# Designing a nanobody against a Chitinophagaceae acylphosphatase

The target is an acylphosphatase from Chitinophagaceae, a small enzyme that hydrolyzes acyl phosphates.

Target sequence: MIKTVNITVYGKVQGVFYRASAKQMADNLGIQGWVKNTSQGNVAILATGDEFALQQFISWCKQGPSRALVTDVEINYCDTVLITGFTIIR

The binder is a 117-residue nanobody, numbered sequentially along its chain rather than by an antibody convention.

Starting design: EVQLVESGGGLVQPGGSLRLSCAASGGTSANDMDGWFRQAPGKEREFVAAINYAYGLIAYADSVKGRFTISADNSKNTAYLQMNSLKPEDTAVYYCAKRDVSGRIDWGQGTLVTVSS

Folding the sequences together gives this model.
Amino acid sequence: MIKTVNITVYGKVQGVFYRASAKQMADNLGIQGWVKNTSQGNVAILATGDEFALQQFISWCKQGPSRALVTDVEINYCDTVLITGFTIIR
Amino acid sequence: EVQLVESGGGLVQPGGSLRLSCAASGGTSANDMDGWFRQAPGKEREFVAAINYAYGLIAYADSVKGRFTISADNSKNTAYLQMNSLKPEDTAVYYCAKRDVSGRIDWGQGTLVTVSS
């Protein structure tokens, strides 16, 4: 079953290769969507995938790349959004 | 056609332990993930734990982290969920699921776990 989730990642998460690492993990798990930096200093992600892939991706998001310091991750499920590929939005 | 059979459910007192098993039969091809989900009465099914074999990733729901351990024995096509320090809130029907390399997910029929005094 395919679901879509909005993820907001808080902490020291910009300028630490978070978006590039998130794209690599999403591609490996078969997750579609996008990732971007927010003006508030956070990372925002839209992720569409199966229940297994999403939970693995969310678990990864709580850790992030080695240089990130993730302090919180907010998860909100939403209406399914079908997207091709996983892209970094600048 | 893969069939998944859960076992190990039952009635246990708070603080107790149970070990769930998920055996696959029917000419299983390689799967890339094993997982456990649960559904309490009146609630939506929720994720419990998963192993991704392709990338060596293990994920747990926050509510079970530190108490539950997922593992597998590939020689027996069997996944396990060791549940320790059980709480009444863990009462649910537990479902195993397996995802193959093509992305197909198969579900078991579920095993009931009741945690009550």
């Amino acid at each position: 079953m395919i679901k879509t989730v909005n993820i907001t990642v808080y902490g020291k998460v910009q300028g630490v290769f978070y978006r590039a690492s998130a794209k690599q993990m999403a591609d490996n798990l078969g997750i579609q969507g996008w990732v971007k930096n927010t003006s508030q200093g956070n990372v925002a992600i839209l992720a569409t995938g199966d229940e297994f892939a999403l939970q693995q991706f969310i678990s990864w998001c709580k850790q992030g790349p080695s240089r990130a310091l993730v302090t919180d991750v907010e998860i909100n499920y939403c209406d399914t959004v079908l997207i091709t590929g996983f892209t970094i939005i600048r | 056609e893969v069939q998944l059979v859960e076992s190990g459910g039952g009635l246990v007192q708070p603080g107790g332990s149970l070990r769930l098993s998920c055996a696959a039969s029917g000419g299983t091809s390689a799967n890339d993930m094993d997982g456990w989900f649960r559904q309490a009465p009146g609630k939506e099914r929720e994720f419990v734990a998963a192993i991704n074999y392709a990338y060596g990733l293990i994920a747990y729901a926050d509510s079970v982290k530190g108490r539950f351990t997922i593992s597998a024995d590939n020689s027996k096509n069997t996944a396990y969920l060791q549940m320790n320090s059980l709480k009444p809130e863990d009462t649910a029907v537990y479902y195993c699921a397996k995802r193959d390399v093509s992305g197909r997910i198969d579900w078991g029929q579920g095993t009931l776990v009741t945690v009550s005094s």

The site on the target is mostly helical, comprising M25, N28, L29, E51, F52, A53, Q55, Q56, S59 and K62, with D50 on a strand. All structures and outcomes here are computed predictions, untested by experiment. Each trial makes one substitution in the working design, the best binder so far.

## Trial 1: I105L

I105L, in CDR3, is predicted to give much poorer binding. The original isoleucine packs against target D50 and F52, whereas the leucine variant cannot be placed reliably on the target. The two side chains are isomers, so shape probably matters here as well as hydrophobicity.

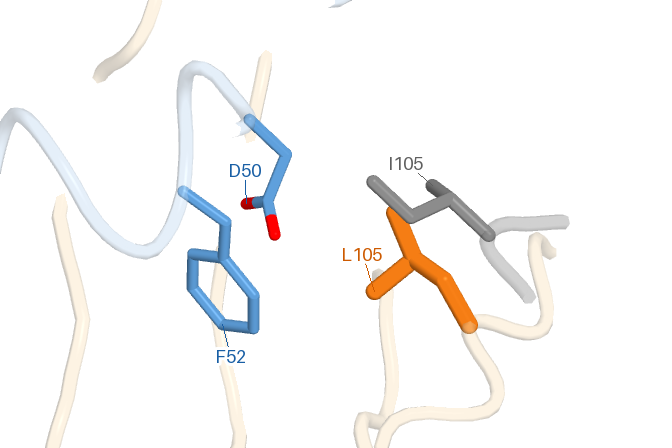
I105L beside target D50 and F52, with the old side chain gray, the new one orange and target residues blue. Only one of the repeated predictions is pictured each time, with dashes for its possible hydrogen bonds; the text follows the consensus of the predictions, so the two can differ.

## Trial 2: I105W

Versus the working design, I105W is expected to bind far worse. Again no trustworthy complex emerges. Tryptophan is much bulkier than isoleucine, but since leucine also fares badly, the likelier common explanation is a close fit of isoleucine against target D50 and F52.

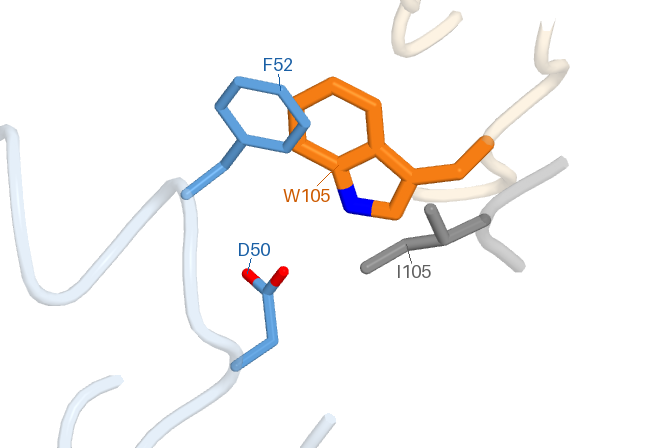
I105W with target D50 and F52.

## Trial 3: A97K

A97K, also in CDR3, sharply reduces predicted affinity. Alanine rests its methyl group on target F52, and with lysine the binding geometry becomes uncertain. A long, charged side chain may find no room against this ring, despite the acidic residues nearby.

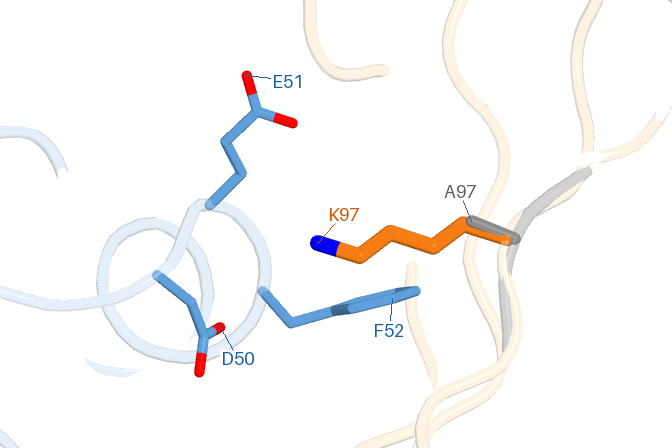
A97K laid onto the earlier design's pose, with target D50, E51 and F52.

## Trial 4: R99Y

Compared with the working design, R99Y in CDR3 produces much looser modelled binding. Arginine both forms a salt bridge with target D50 and packs on F52. Tyrosine could offer packing but no positive charge, which may explain why the variant has no convincing placement.

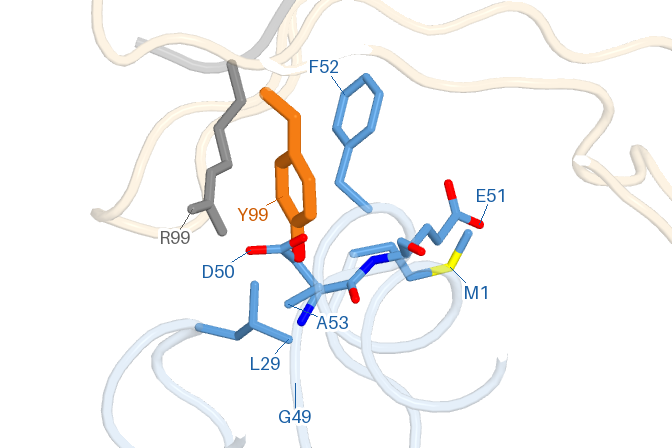
R99Y laid onto the earlier design's pose, with target residues including L29, D50 and F52.

## Trial 5: K98L

For K98L in CDR3, the prediction is poorer binding. Lysine and leucine alike only graze target F52, but the salt bridge from binder R45 to target E51 disappears. The effect therefore seems indirect, perhaps a shift in how the nanobody sits.

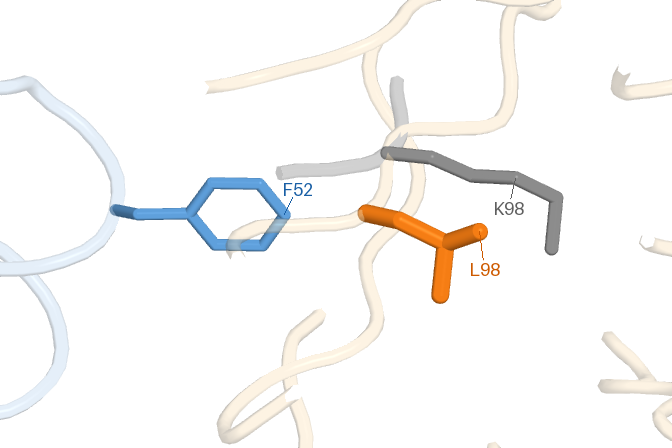
K98L with target F52.

## Trial 6: M33Q

M33Q, in CDR1, is predicted to bind better than the working design. Glutamine keeps methionine's packing on target F52 and Q56 and adds a hydrogen bond to Q56. Similar reach with a polar tip plausibly suits this boundary between an aromatic ring and an amide.

Nearby, binder N52 gains a hydrogen bond to target Q56, binder L57 packs on target W60, and the backbone of binder I58 bonds to target S59. Binder A50 loses its backbone hydrogen bond to Q56, and binder A59 its packing there. M33Q is carried forward.

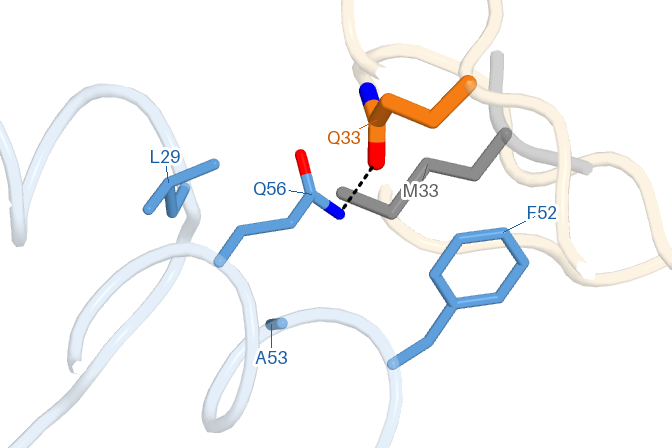
M33Q with target L29, F52, A53 and Q56.

## Trial 7: Y55S

In the modelled complex, Y55S in CDR2 greatly reduces affinity. In the working design, tyrosine packs on target M25 and N28 and hydrogen-bonds to N28. Serine keeps a hydroxyl but makes no lasting contact, apparently lacking the reach. Binder A59 regains packing on target Q56, but binder L57 leaves target W60 and binder R99 loses a hydrogen bond to the backbone of target L29.

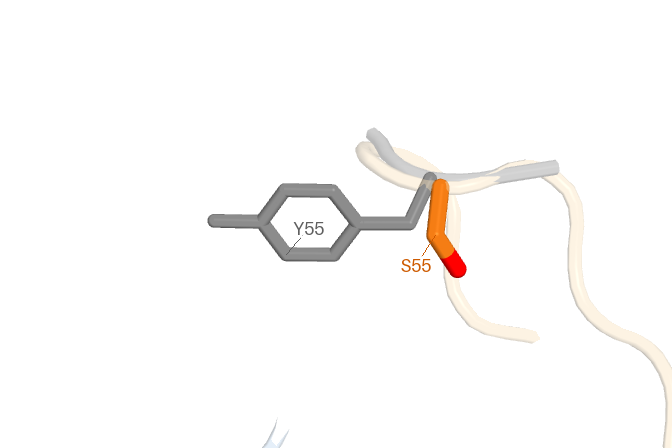
Y55S, with the old binder laid onto the new pose and no target residue close enough to draw.

## Trial 8: A50L

A50L in CDR2 produces far looser predicted binding than the working design. Both side chains pack on target F52 and Q56, so the changes lie elsewhere. Binder W107 gains contact with target E51, while binder Y55 loses its M25 packing and N28 hydrogen bond, and binder L57 leaves W60. The extra bulk may lever CDR2 out of position.

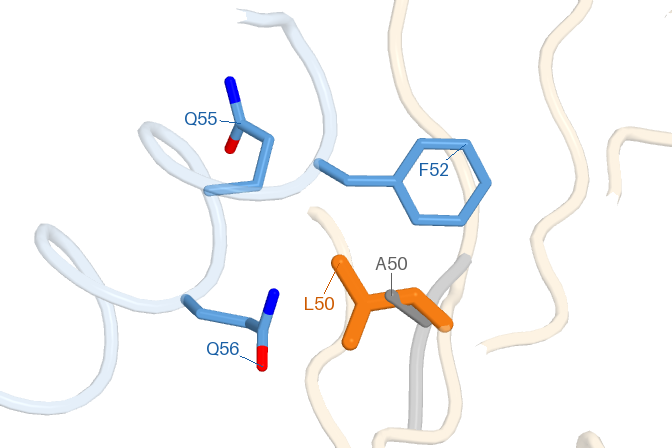
A50L with target F52, Q55 and Q56.

## Trial 9: L57V

The computed result for L57V in CDR2 is much poorer binding. Leucine packs on target Q56 and W60, valine on M25 and Q56. Binder A59 regains contact with Q56, but binder N52 loses its hydrogen bond there, and binder Y55 loses its M25 packing and N28 hydrogen bond. The shorter side chain may support the loop less well.

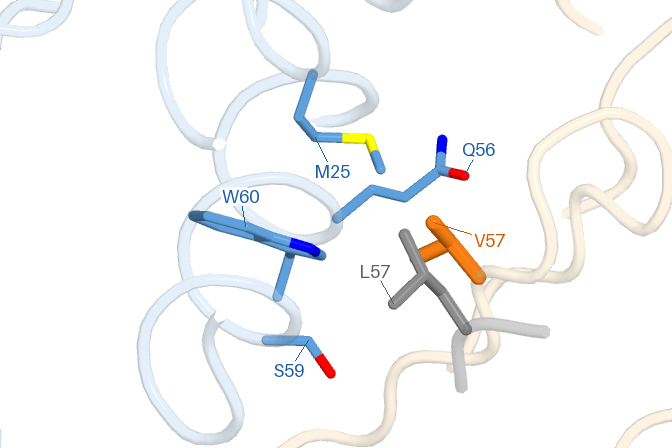
L57V with target M25, Q56, S59 and W60.

## Trial 10: I58F

Versus the working design, I58F in CDR2 is expected to bind better. Isoleucine's backbone hydrogen-bonds to target S59, whereas phenylalanine only brushes that residue here, so direct contact does not explain the gain.

Binder N52 replaces Y55 in hydrogen-bonding to target N28, binder A59 packs on target Q56, and binder I105 loses contact with target D50. Binder K65 also no longer lies close to target K62, and relief of that like-charge repulsion may contribute. I58F joins M33Q in the working design.

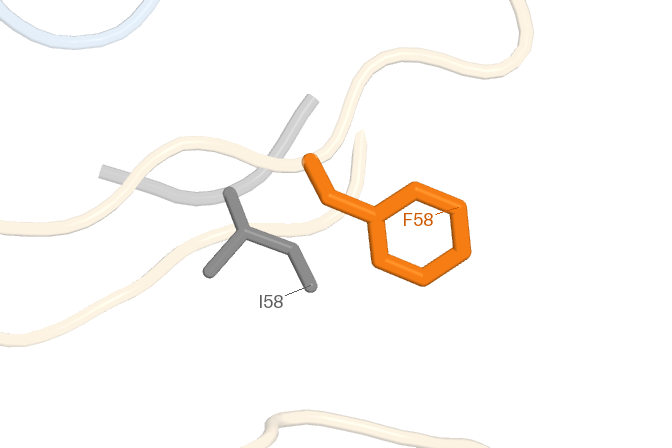
I58F, with no target residue close enough to draw.

## Trial 11: D34L

D34L, in CDR1, strongly reduces predicted affinity. Neither side chain does more than skim target F52. Yet binder N52 loses its hydrogen bonds to target N28 and Q56, and binder D62 loses its salt bridge with target K62. Aspartate may help organize the binding surface from within the nanobody.

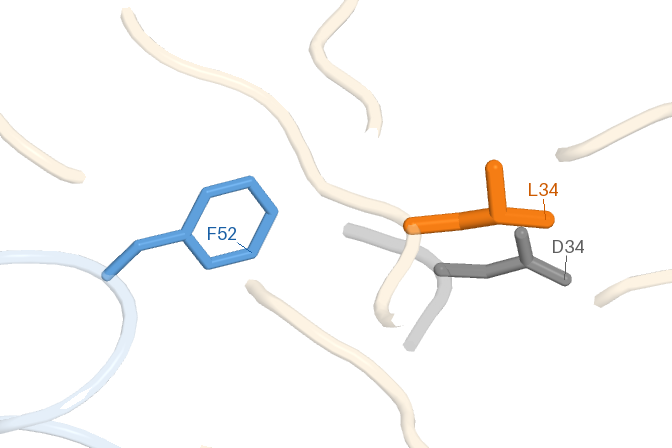
D34L with target F52.

## Trial 12: L57I

Compared with the working design, L57I produces tighter modelled binding. Packing shifts from target Q56 and W60 to M25 and Q56. Binder A50 and A59 lose contact with Q56, and binder N52 loses its hydrogen bond to target N28.

Valine touches the same pair in trial 9 with the opposite outcome, so these contacts alone cannot explain the gain. Isoleucine's extra carbon may fill the space better, although F58 is now present too. L57I is carried forward.

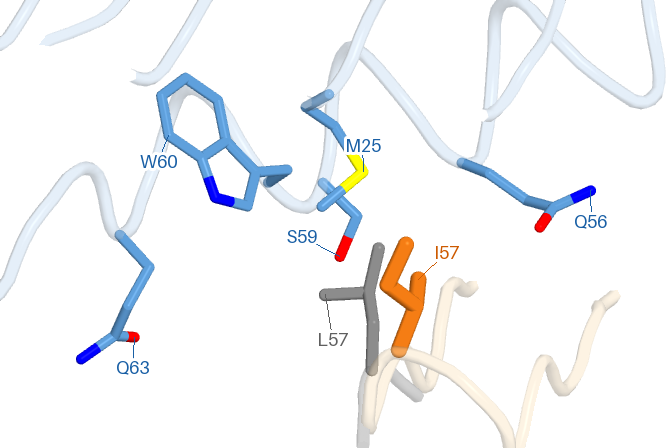
L57I with target M25, Q56, S59, W60 and Q63.

## Trial 13: G35W

For G35W in CDR1, the prediction is much poorer binding. Glycine lies just within reach of target F52, and the tryptophan variant has no dependable bound arrangement. A large ring could occupy space that F52 needs.

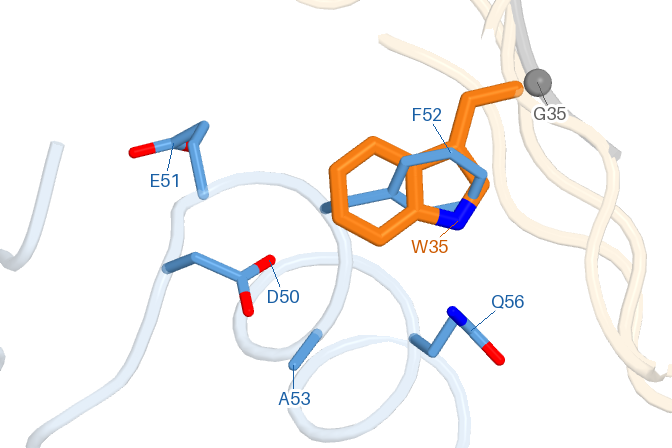
G35W laid onto the earlier design's pose, with target D50, E51, F52, A53 and Q56.

## Trial 14: G35S

G35S is predicted to bind far worse than the working design. Even this small side chain leaves the complex poorly defined. Together with trial 13, this suggests that glycine is needed either to leave room for target F52 or to permit a particular backbone conformation.

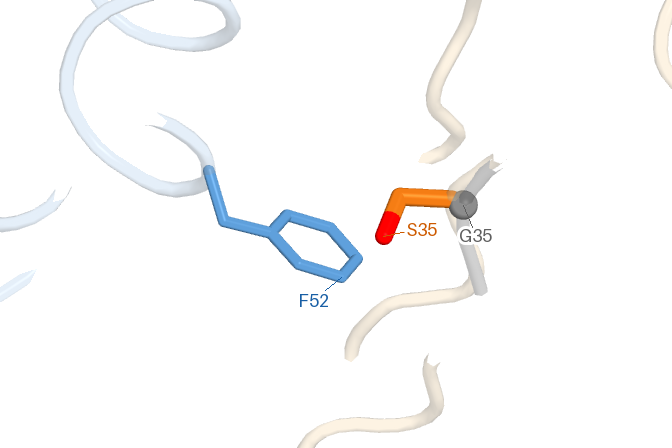
G35S laid onto the earlier design's pose, with target F52.

## Trial 15: Y53L

Y53L, in CDR2, is roughly neutral for predicted affinity. Neither tyrosine nor leucine makes a persistent contact with the target, which probably accounts for the tolerance. The working design keeps Y53.

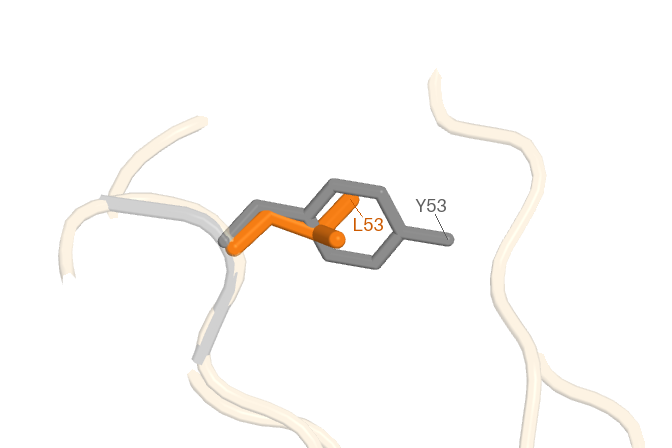
Y53L, with no target residue close enough to draw.

## Trial 16: I57A

I57A produces much looser computed binding than the working design. Isoleucine packs on target M25 and Q56, while alanine scarcely reaches Q56. Binder Q33 loses its packing and hydrogen bond to Q56, and binder N52 trades its hydrogen bond there for packing. The returning salt bridge from binder R45 to target E51 does not compensate. As with valine, a shorter side chain seems to unsettle neighboring contacts.

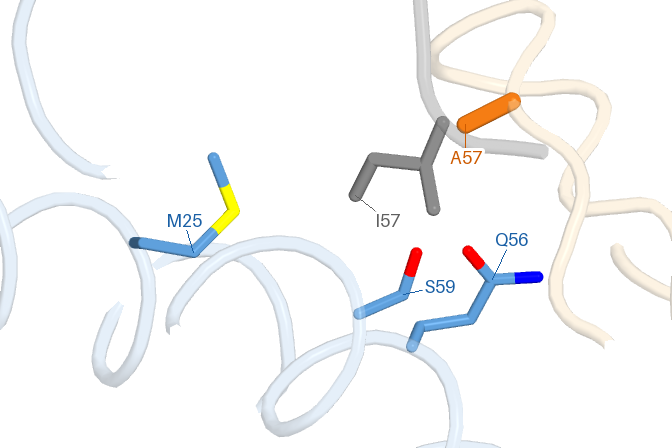
I57A with target M25, Q56 and S59.

## What this target wants from a binder

The best design combines M33Q, L57I and I58F. It has a confidently modelled interface and is predicted to bind far better than the starting design.

Final design: EVQLVESGGGLVQPGGSLRLSCAASGGTSANDQDGWFRQAPGKEREFVAAINYAYGIFAYADSVKGRFTISADNSKNTAYLQMNSLKPEDTAVYYCAKRDVSGRIDWGQGTLVTVSS

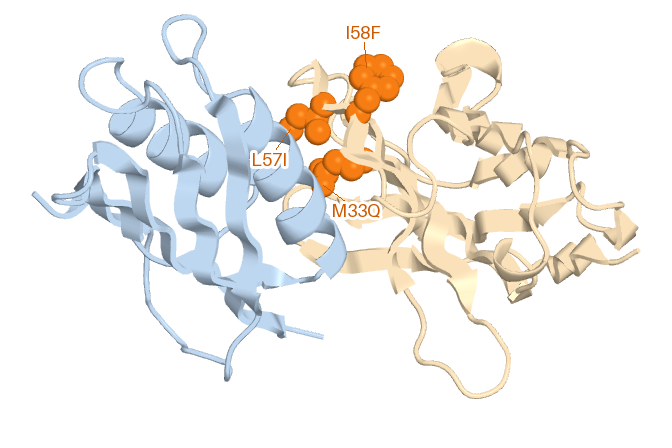
The whole final complex, with the target pale blue, the binder pale orange and side chains that differ from the start as orange spheres.

The interface centers on target F52, which is packed by binder Q33, F37, A50, A97, R99 and I105. Around this ring, the predictions favor glycine at binder position 35, alanine at 50 and 97, and isoleucine at 105. They also favor arginine at 99, which pairs with target D50 and hydrogen-bonds to the backbone of L29.

At target Q56, the predictions favor a polar partner, with glutamine at binder position 33 hydrogen-bonding alongside binder N52. Toward target M25, they favor tyrosine at 55, which also covers N28, and isoleucine at 57. Phenylalanine is preferred at 58, and in the final model its backbone hydrogen-bonds to target S59. Two framework contacts, not probed by substitution, complete the interface: binder F47 on target Q55, and binder D62 with target K62.

The predictions argue against adding bulk around target F52, removing the charge at binder position 99, or shortening the side chains at 55 and 57. They also disfavor leucine in place of binder D34 or K98, so a residue with little direct contact is not necessarily free to change.